A nanobody on the helical face of a hemerythrin domain protein

The surface covered by this nanobody was a largely helical face of the hemerythrin HHE cation binding domain-containing protein from Sphingomonas palmae. All structures were predicted, and every change in binding was a computer's estimate rather than a measurement.

Target sequence: MHDDHDRVHSLVAALRDQLGSDGPACAVTFARLRWSLTSDLLRHMALERLLLSRLQNTRDLRERCDQDERTFREHVARWPACAMQTRWHEYRSEFTAVLRLIEARLQFEQARRLTAAAPVGEVQRRSA

Starting nanobody: EVQLVESGGGLVQAGGSLRLSCVASGITISGRLMAWYRQPPGNERDWVATIQNGYIDYADSVKGRFTVSRDNAKNTLYLQMNSLEPEDTATYYCWDFRSRIWGQGTLVTVSS

The two are predicted to dock like this:
């Protein structure tokens, strides 16, 4: 659903806004946003994997989805709250890159779905 | 042992170009989540660009001017920097997500 895309995109933006130099702008808000992102993104990726499993010639796309999910799960496992609080600068650098990966994943999925919605057949550039 | 070594920095005039290299050893960079960061003098390290597989994203301040590429045969990540501005002056770092390793950095100075 496009609502999942919009929700995850909004969570990513809000989390980026929380990443201050010496800690989150608001610790309570940041914790809620992290939890929401983990829940919503993992559900979103499960739905994406299901969609891809119903289509032909998607092995590469499924493998990329699996790699992105493993990256996110590894990031979450590395950074319980106590580690994040004690090593904020390291966490901030890593989470910035991970959030950008998520955004680009969402943009890639949206572009693919718009292309896949085109009618079956050739799409040609108009010369006249 | 995992090691990332950046090179290609130097002094360049505004409007000029530089290509930075990040040579990796101890890992195979193909497909990995890697990133470029920069640290301007007296400031925090800022994100510049991220690559995983064929997917690449850039900070707004460098979009259209910087290009990341990866040469798997040379195990090297590149940052092509065009239309350089004095605000691009920084030490540039290569980073690998999985190993958590940073390079030592390469200094880029853009003079007006």
């Amino acid at each position: 659903m496009h609502d999942d895309h919009d929700r995850v995109h909004s969570l990513v933006a809000a989390l980026r806004d929380q990443l201050g130099s010496d800690g989150p702008a608001c610790a309570v808000t940041f914790a809620r946003l992290r939890w929401s992102l983990t829940s919503d993104l993992l559900r979103h990726m499960a739905l994406e994997r299901l969609l891809l499993s119903r289509l032909q010639n998607t092995r590469d796309l499924r493998e990329r989805c699996d790699q992105d999910e493993r990256t996110f799960r590894e990031h979450v496992a590395r950074w319980p709250a106590c580690a994040m609080q004690t090593r904020w600068h390291e966490y901030r650098s890593e989470f910035t890159a991970v959030l950008r990966l998520i955004e680009a994943r969402l943009q890639f999925e949206q572009a693919r779905r718009l292309t896949a919605a085109a009618p079956v057949g050739e799409v040609q550039r108009r010369s006249a | 042992e995992v090691q990332l070594v950046e090179s290609g920095g130097g002094l360049v005039q505004a409007g000029g170009s530089l290509r930075l290299s990040c040579v990796a050893s101890g890992i195979t960079i193909s497909g990995r989540l890697m990133a470029w960061y920069r640290q301007p003098p007296g400031n925090e390290r800022d994100w510049v660009a991220t690559i995983q597989n064929g997917y690449i994203d850039y900070a707004d301040s460098v979009k259209g001017r910087f290009t990341v590429s990866r040469d798997n045969a040379k195990n090297t990540l590149y940052l092509q920097m065009n239309s350089l501005e004095p605000e691009d002056t920084a030490t540039y770092y290569c980073w690998d997500f999985r190993s958590r390793i940073w390079g030592q950095g390469t200094l880029v100075t853009v003079s007006s």

One helical stretch of the target presented mostly polar side chains, including Gln67, Asp68, Thr71, Glu74, His75 and Arg78. Another mixed Ser93, Glu94 and Arg100 with the nonpolar Ala97, Val98, Leu101 and Ala104. The binder met them with both loop and framework residues. Numbering runs sequentially along each chain and follows no antibody scheme. Each round tested replacements in the working design, the best found up to that point.

1. Y55S and D57V changed the binder's CDR2, where Tyr55 had rested on the target's Leu101 and Ala104, and Asp57 had paired with its Arg100 while lying near its Glu103. Predicted affinity was raised, and the variant became the working design. Ser55 hydrogen-bonded to the target's Arg64, and Val57 lay against its Arg100. The binder's Trp47 and Thr50 gained packing, while its Trp95 and Phe97 lost some. Relief of repulsion from Glu103 may have helped, but neither replacement could be credited alone.

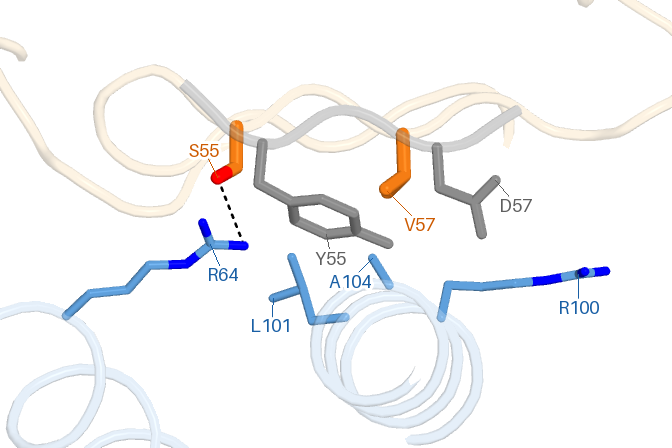
Y55S and D57V near the target's Arg64, Arg100, Leu101 and Ala104, with old side chains gray, new ones orange and target residues blue. These views use one predicted model apiece and draw its polar contacts as dashes; a bond that most other predictions lack is treated as absent in the text.

2. T50F enlarged a CDR2 threonine that touched the target's Leu101. In the model, it appeared to compromise binding severely. No reliable complex emerged, perhaps because a phenyl ring needed more room than this site offered.

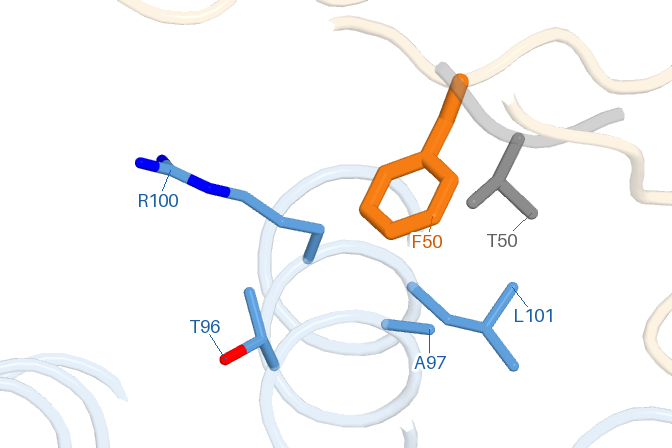
T50F beside the target's Thr96, Ala97, Arg100 and Leu101.

3. N53S and V57I altered two CDR2 residues: Asn53, hydrogen-bonded to the target's Gln67, and Val57, which lay on its Arg100. Calculations indicated that the pair was about neutral toward complex formation, and it was not kept. Ser53 preserved the hydrogen bond, and Ile57 reached the target's Ala104 as well. The binder's Trp95 regained the target's Ala97, while its Trp47 and Thr50 each gave up some packing, so gains and losses may have cancelled.

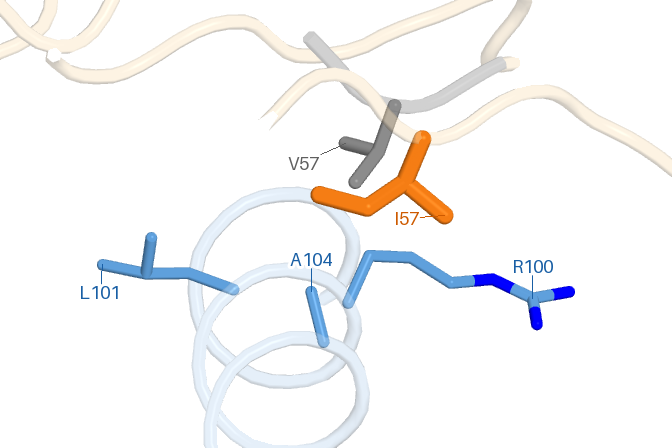
V57I beside the target's Arg100, Leu101 and Ala104.

4. F97L replaced the CDR3 ring that nestled among the target's Thr71, Glu74, His75, Arg78 and Glu94, at a position whose backbone also hydrogen-bonded to Arg78. The forecast was much worse binding. The variant could not be placed with confidence. Leucine is hydrophobic too, but it probably could not reproduce the fit of a flat ring among these side chains.

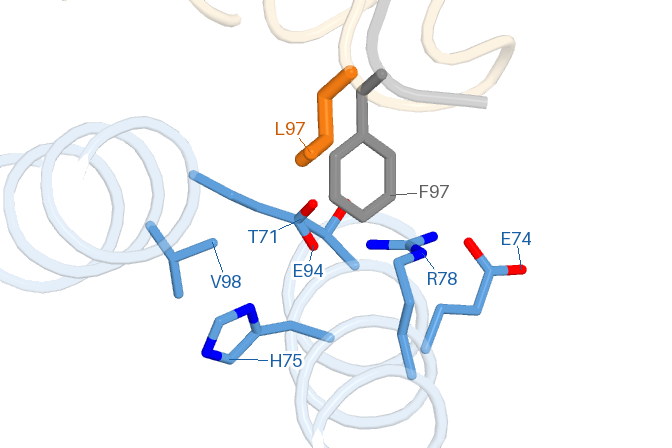
F97L among the target's Thr71, Glu74, His75, Arg78, Glu94 and Val98.

5. Q52G removed a CDR2 side chain that leaned on the target's Gln67 and hydrogen-bonded to its Asp68 and Thr71. The binder was then predicted to hold the target far less tightly, and its position became uncertain. A glutamine amide can both donate and accept hydrogen bonds, and losing it likely cost an anchor on the polar helix.

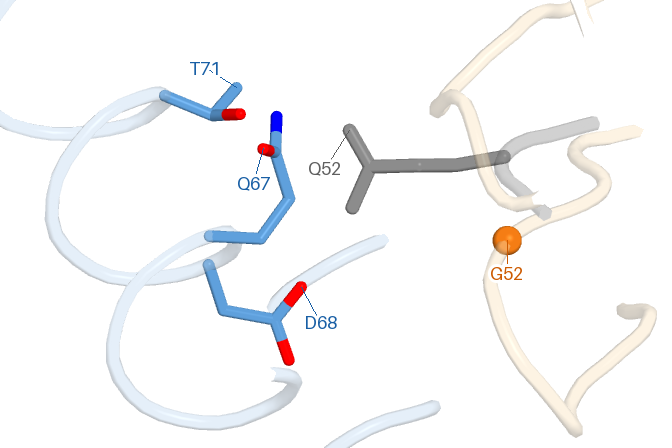
Q52G facing the target's Gln67, Asp68 and Thr71.

6. S55E and V57R put charges into CDR2, where Ser55 had bonded to the target's Arg64 and Val57 had touched its Arg100. Together they seemed strongly unfavorable to modelled binding, and no dependable arrangement was found. Arg57 may have been repelled by the target's Arg100, or glutamate may have been too long for position 55. The round could not separate these possibilities.

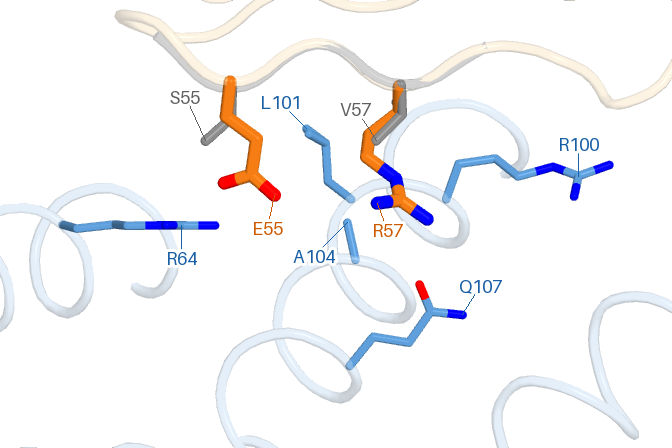
V57R and S55E laid onto the earlier design's pose, near the target's Arg64, Arg100, Leu101, Ala104 and Gln107.

7. W95Y exchanged one aromatic residue for another at the base of CDR3, where Trp95 lay against the target's Glu94. Computed affinity was sharply lowered, with no trustworthy binding geometry. That contact alone hardly explained so large a loss, though the broader indole may also have supported the binder's own loop.

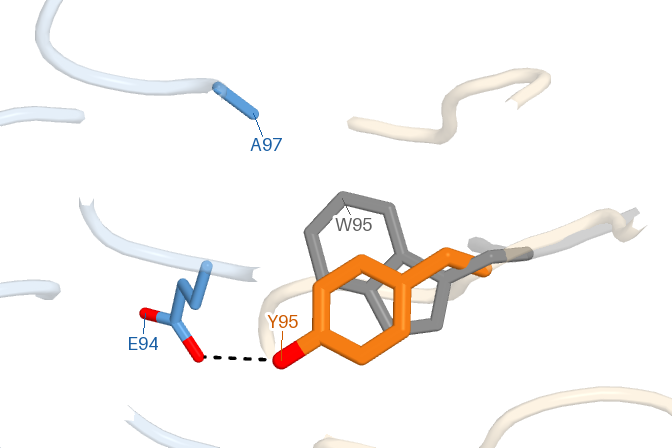
W95Y beside the target's Glu94 and Ala97.

8. L33E and N53L changed the binder's Leu33 in CDR1, which touched the target's Leu101, and its Asn53 in CDR2, which bonded to the target's Gln67. In the prediction, the pair appeared to undermine binding badly and left the complex ill defined. Either mismatch could have been responsible: a carboxylate set against a hydrophobic residue, or a hydrocarbon where a hydrogen bond had been.

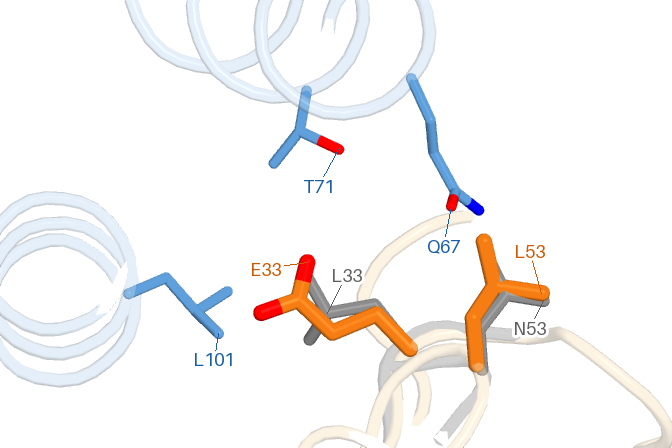
L33E and N53L laid onto the earlier design's pose, near the target's Gln67, Thr71 and Leu101.

9. T50P and F97V replaced the binder's Thr50, next to the target's Leu101, and its Phe97, set between the two helical stretches. Calculations indicated that they strongly disfavored complex formation, and no convincing placement resulted. Valine offered much less surface than the ring, and proline may have distorted the strand leading into CDR2. Their separate shares were unknown.

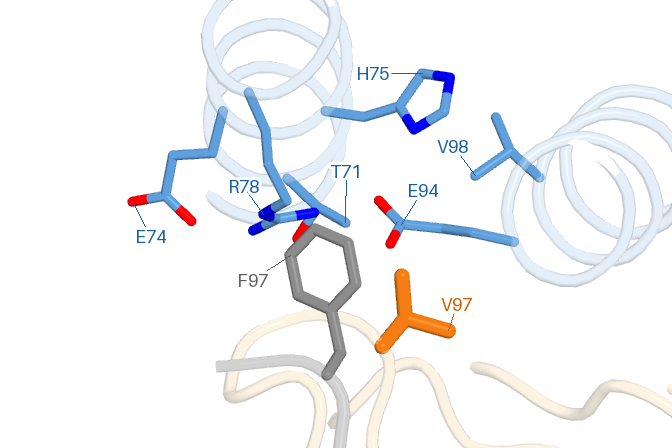
F97V among the target's Thr71, Glu74, His75, Arg78, Glu94 and Val98.

10. Q52L and R98P altered the binder's Gln52, bonded to the target's Asp68 and Thr71, and its CDR3 residue Arg98, whose backbone bonded to the target's Arg78. The expected result was far weaker binding. The model settled on no clear complex. Leucine cannot make the amide's hydrogen bonds, and proline restricts the backbone, so either could have been damaging.

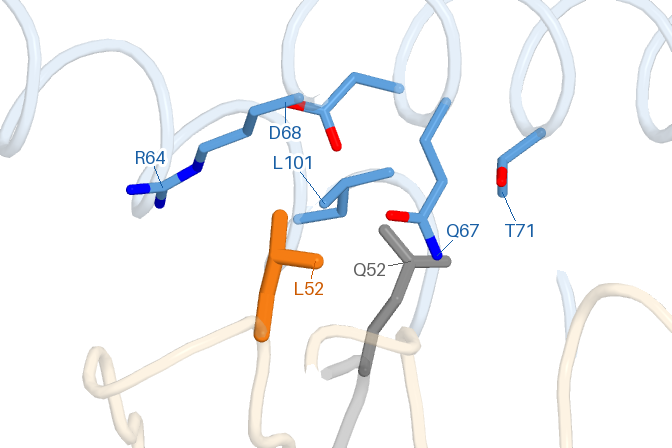
Q52L near the target's Arg64, Gln67, Asp68, Thr71 and Leu101.

11. S55D and A59L changed CDR2 at Ser55, the hydrogen-bond partner of the target's Arg64, and at Ala59, which had no persistent contact. With them, the binder was predicted to bind more tightly, and both entered the working design. Asp55 formed a salt bridge with Arg64, whereas Leu59 only grazed the target's Arg100. Turning a neutral hydrogen bond into a charge pair was the more plausible source of the gain, although it was not tested alone.

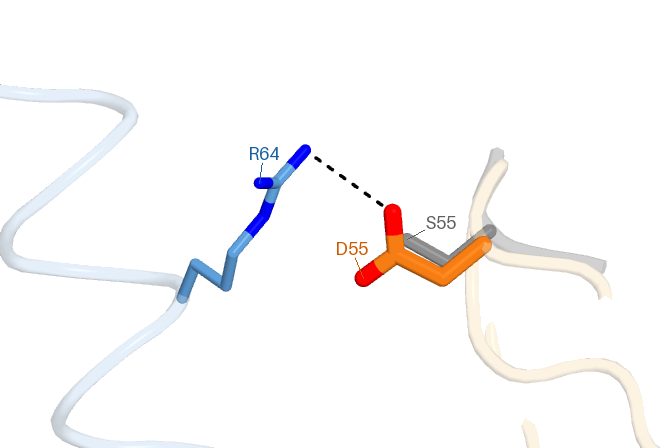
S55D facing the target's Arg64.

12. D55N and R98P replaced the binder's Asp55, salt-bridged to the target's Arg64, and its Arg98, linked through the backbone to the target's Arg78. The combination seemed highly unfavorable to computed binding and gave no credible docked structure. Asparagine gave up the charge, but an uncharged serine had served there earlier. Suspicion therefore fell more on the proline, shared with round 10, without proof.

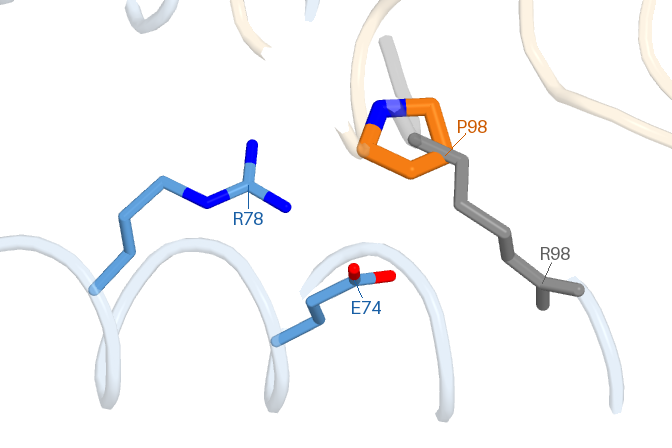
R98P near the target's Glu74 and Arg78.

13. F97V was next made alone, shortening the CDR3 side chain that contacted the target's Thr71, Glu74, His75, Arg78 and Glu94. Predicted affinity fell steeply, and the binder had no well-defined seat. Valine was thus sufficient for a loss like that of round 9. Like leucine, it probably filled the site poorly.

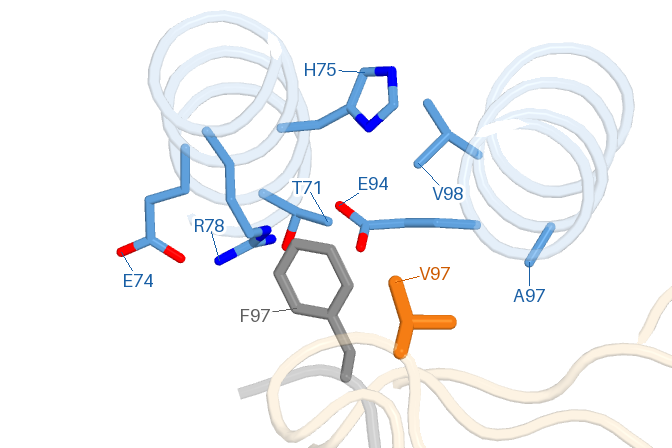
F97V surrounded by the target's Thr71, Glu74, His75, Arg78, Glu94, Ala97 and Val98.

14. L59K and R98Y changed the binder's Leu59, which brushed the target's Arg100, and its Arg98, backbone-bonded to the target's Arg78. By the model's estimate, they appeared to weaken binding greatly. Tyr98 kept the backbone bond, and Lys59 made no lasting contact. These small differences did not explain the size of the loss.

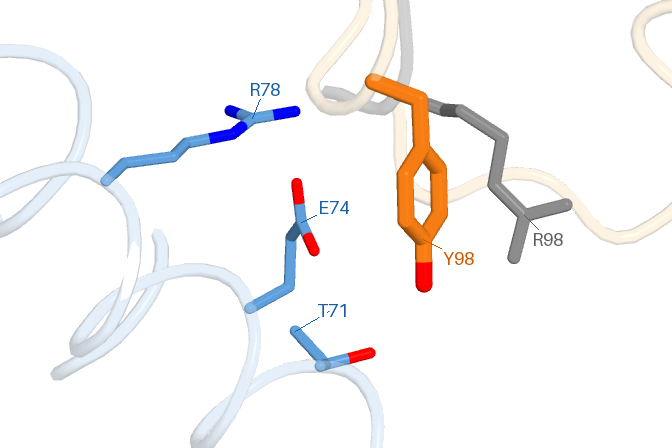
R98Y near the target's Thr71, Glu74 and Arg78.

15. L33F placed an aromatic ring in CDR1, where leucine had touched only the target's Leu101. Calculations indicated that it favored complex formation, and it joined the working design. Phe33 reached the target's Thr71, Ala97 and Val98 as well as Leu101, spanning both helical stretches. It likely filled a mostly nonpolar space that leucine had left partly empty. The gain came even though the binder's Asp55 now lay near the target's like-charged Asp68.

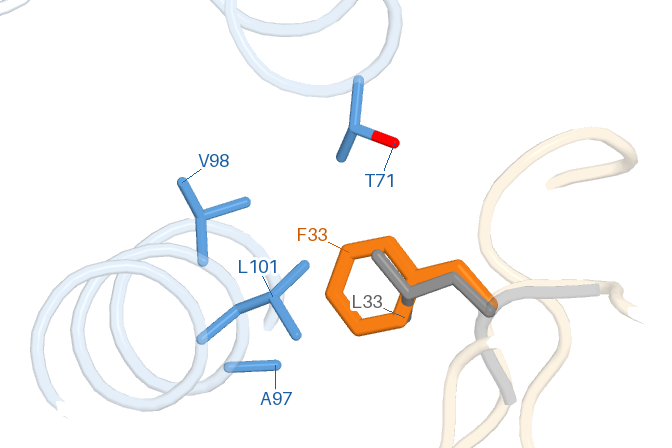
L33F against the target's Thr71, Ala97, Val98 and Leu101.

16. G31T and F97W enlarged the binder's Gly31 in CDR1, whose backbone bonded to the target's Gln67, and its Phe97, lodged beside the target's His75 and Arg78. The prediction was much poorer binding, with no secure orientation. The indole may have been too large for the site, or threonine may have disturbed a loop shape that depended on glycine.

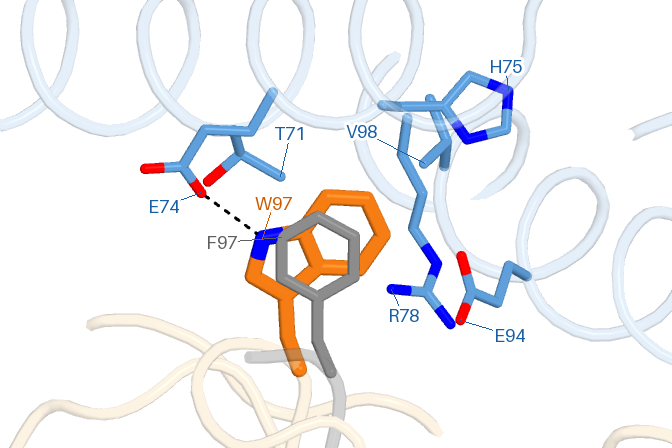
F97W among the target's Thr71, Glu74, His75, Arg78, Glu94 and Val98.

17. Q52G and D55Y replaced two CDR2 residues. Gln52 had bonded to the target's Asp68 and Thr71 and touched its Gln67 and Leu101, while Asp55 had paired with its Arg64. The modelled binder held the target far less tightly. Tyr55 bonded to the target's Asp68 and spread over its Leu101, Ala104, Arg105 and Phe108, but Gly52 scarcely met Leu101. The added packing apparently could not repay the lost polar bonds, consistent with the cost of Q52G alone in round 5.

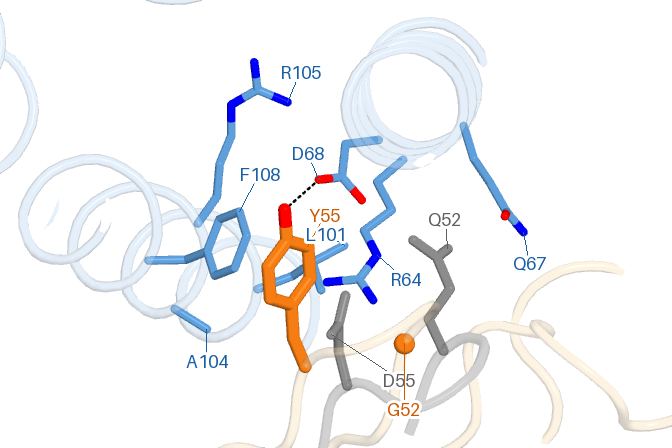
D55Y and Q52G near the target's Arg64, Gln67, Asp68, Leu101, Ala104, Arg105 and Phe108.

18. T50I and R100E changed the binder's Thr50, in light contact with the target's Ala97 and Leu101, and its own Arg100 in CDR3. That arginine had paired with the target's Glu90, rested on its Arg78 and lain near its Arg87. The pair seemed very unfavorable to predicted binding. Ile50 packed more fully and Glu100 formed a salt bridge with Arg78, but the Glu90 bridge was gone. The binder's Phe33 also lost the target's Val98, and its Tyr37 lost the target's Ser93, which bonded instead to the binder's Asp46 and Trp47. Two locally attractive changes had perhaps shifted the whole binder from its better seat.

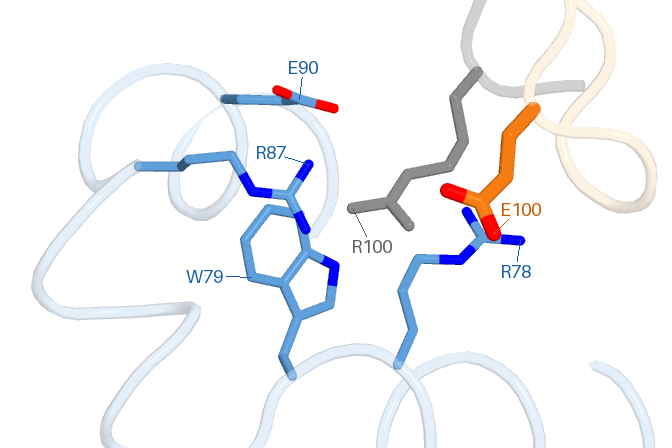
R100E near the target's Arg78, Trp79, Arg87 and Glu90.

The best design overall was that of round 15, which differed from the start by L33F, Y55D, D57V and A59L. Its predicted binding was far better than the starting nanobody's, and its interface was modelled with confidence.

Final sequence: EVQLVESGGGLVQAGGSLRLSCVASGITISGRFMAWYRQPPGNERDWVATIQNGDIVYLDSVKGRFTVSRDNAKNTLYLQMNSLEPEDTATYYCWDFRSRIWGQGTLVTVSS

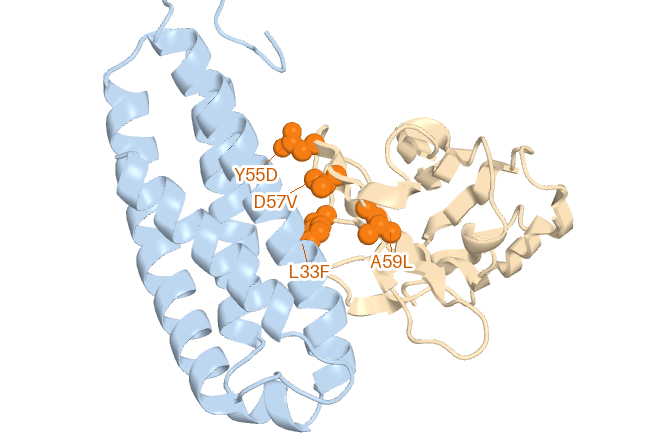
The whole final complex, with the target pale blue, the binder pale orange and side chains that differ from the start as orange spheres.

The predictions favored a binder that spanned both helical stretches with two phenylalanines: Phe33 on the patch formed by the target's Thr71, Ala97, Val98 and Leu101, and Phe97 beside its Glu74, His75, Arg78 and Glu94. Along the polar helix they favored glutamine at binder position 52 for the target's Asp68 and Thr71, a small hydrogen-bonding residue at 53 for Gln67, and aspartate at 55 for Arg64, although that aspartate was introduced only in a pair. Tryptophan was preferred to tyrosine at 95, and valine or isoleucine appeared acceptable at 57. The binder's framework residues Tyr37, Glu44, Trp47 and Trp102 completed the interface but were never varied.

The clearest things to avoid, by these predictions, were a smaller aliphatic residue at binder position 97, loss of the side chain at 52, and a bulky ring at 50. Paired replacements also counselled caution with a charge at 33, arginine at 57, changes to Gly31 or Arg98, and charge reversal at the binder's Arg100. New contacts tended to be favored only when the existing anchors stayed in place.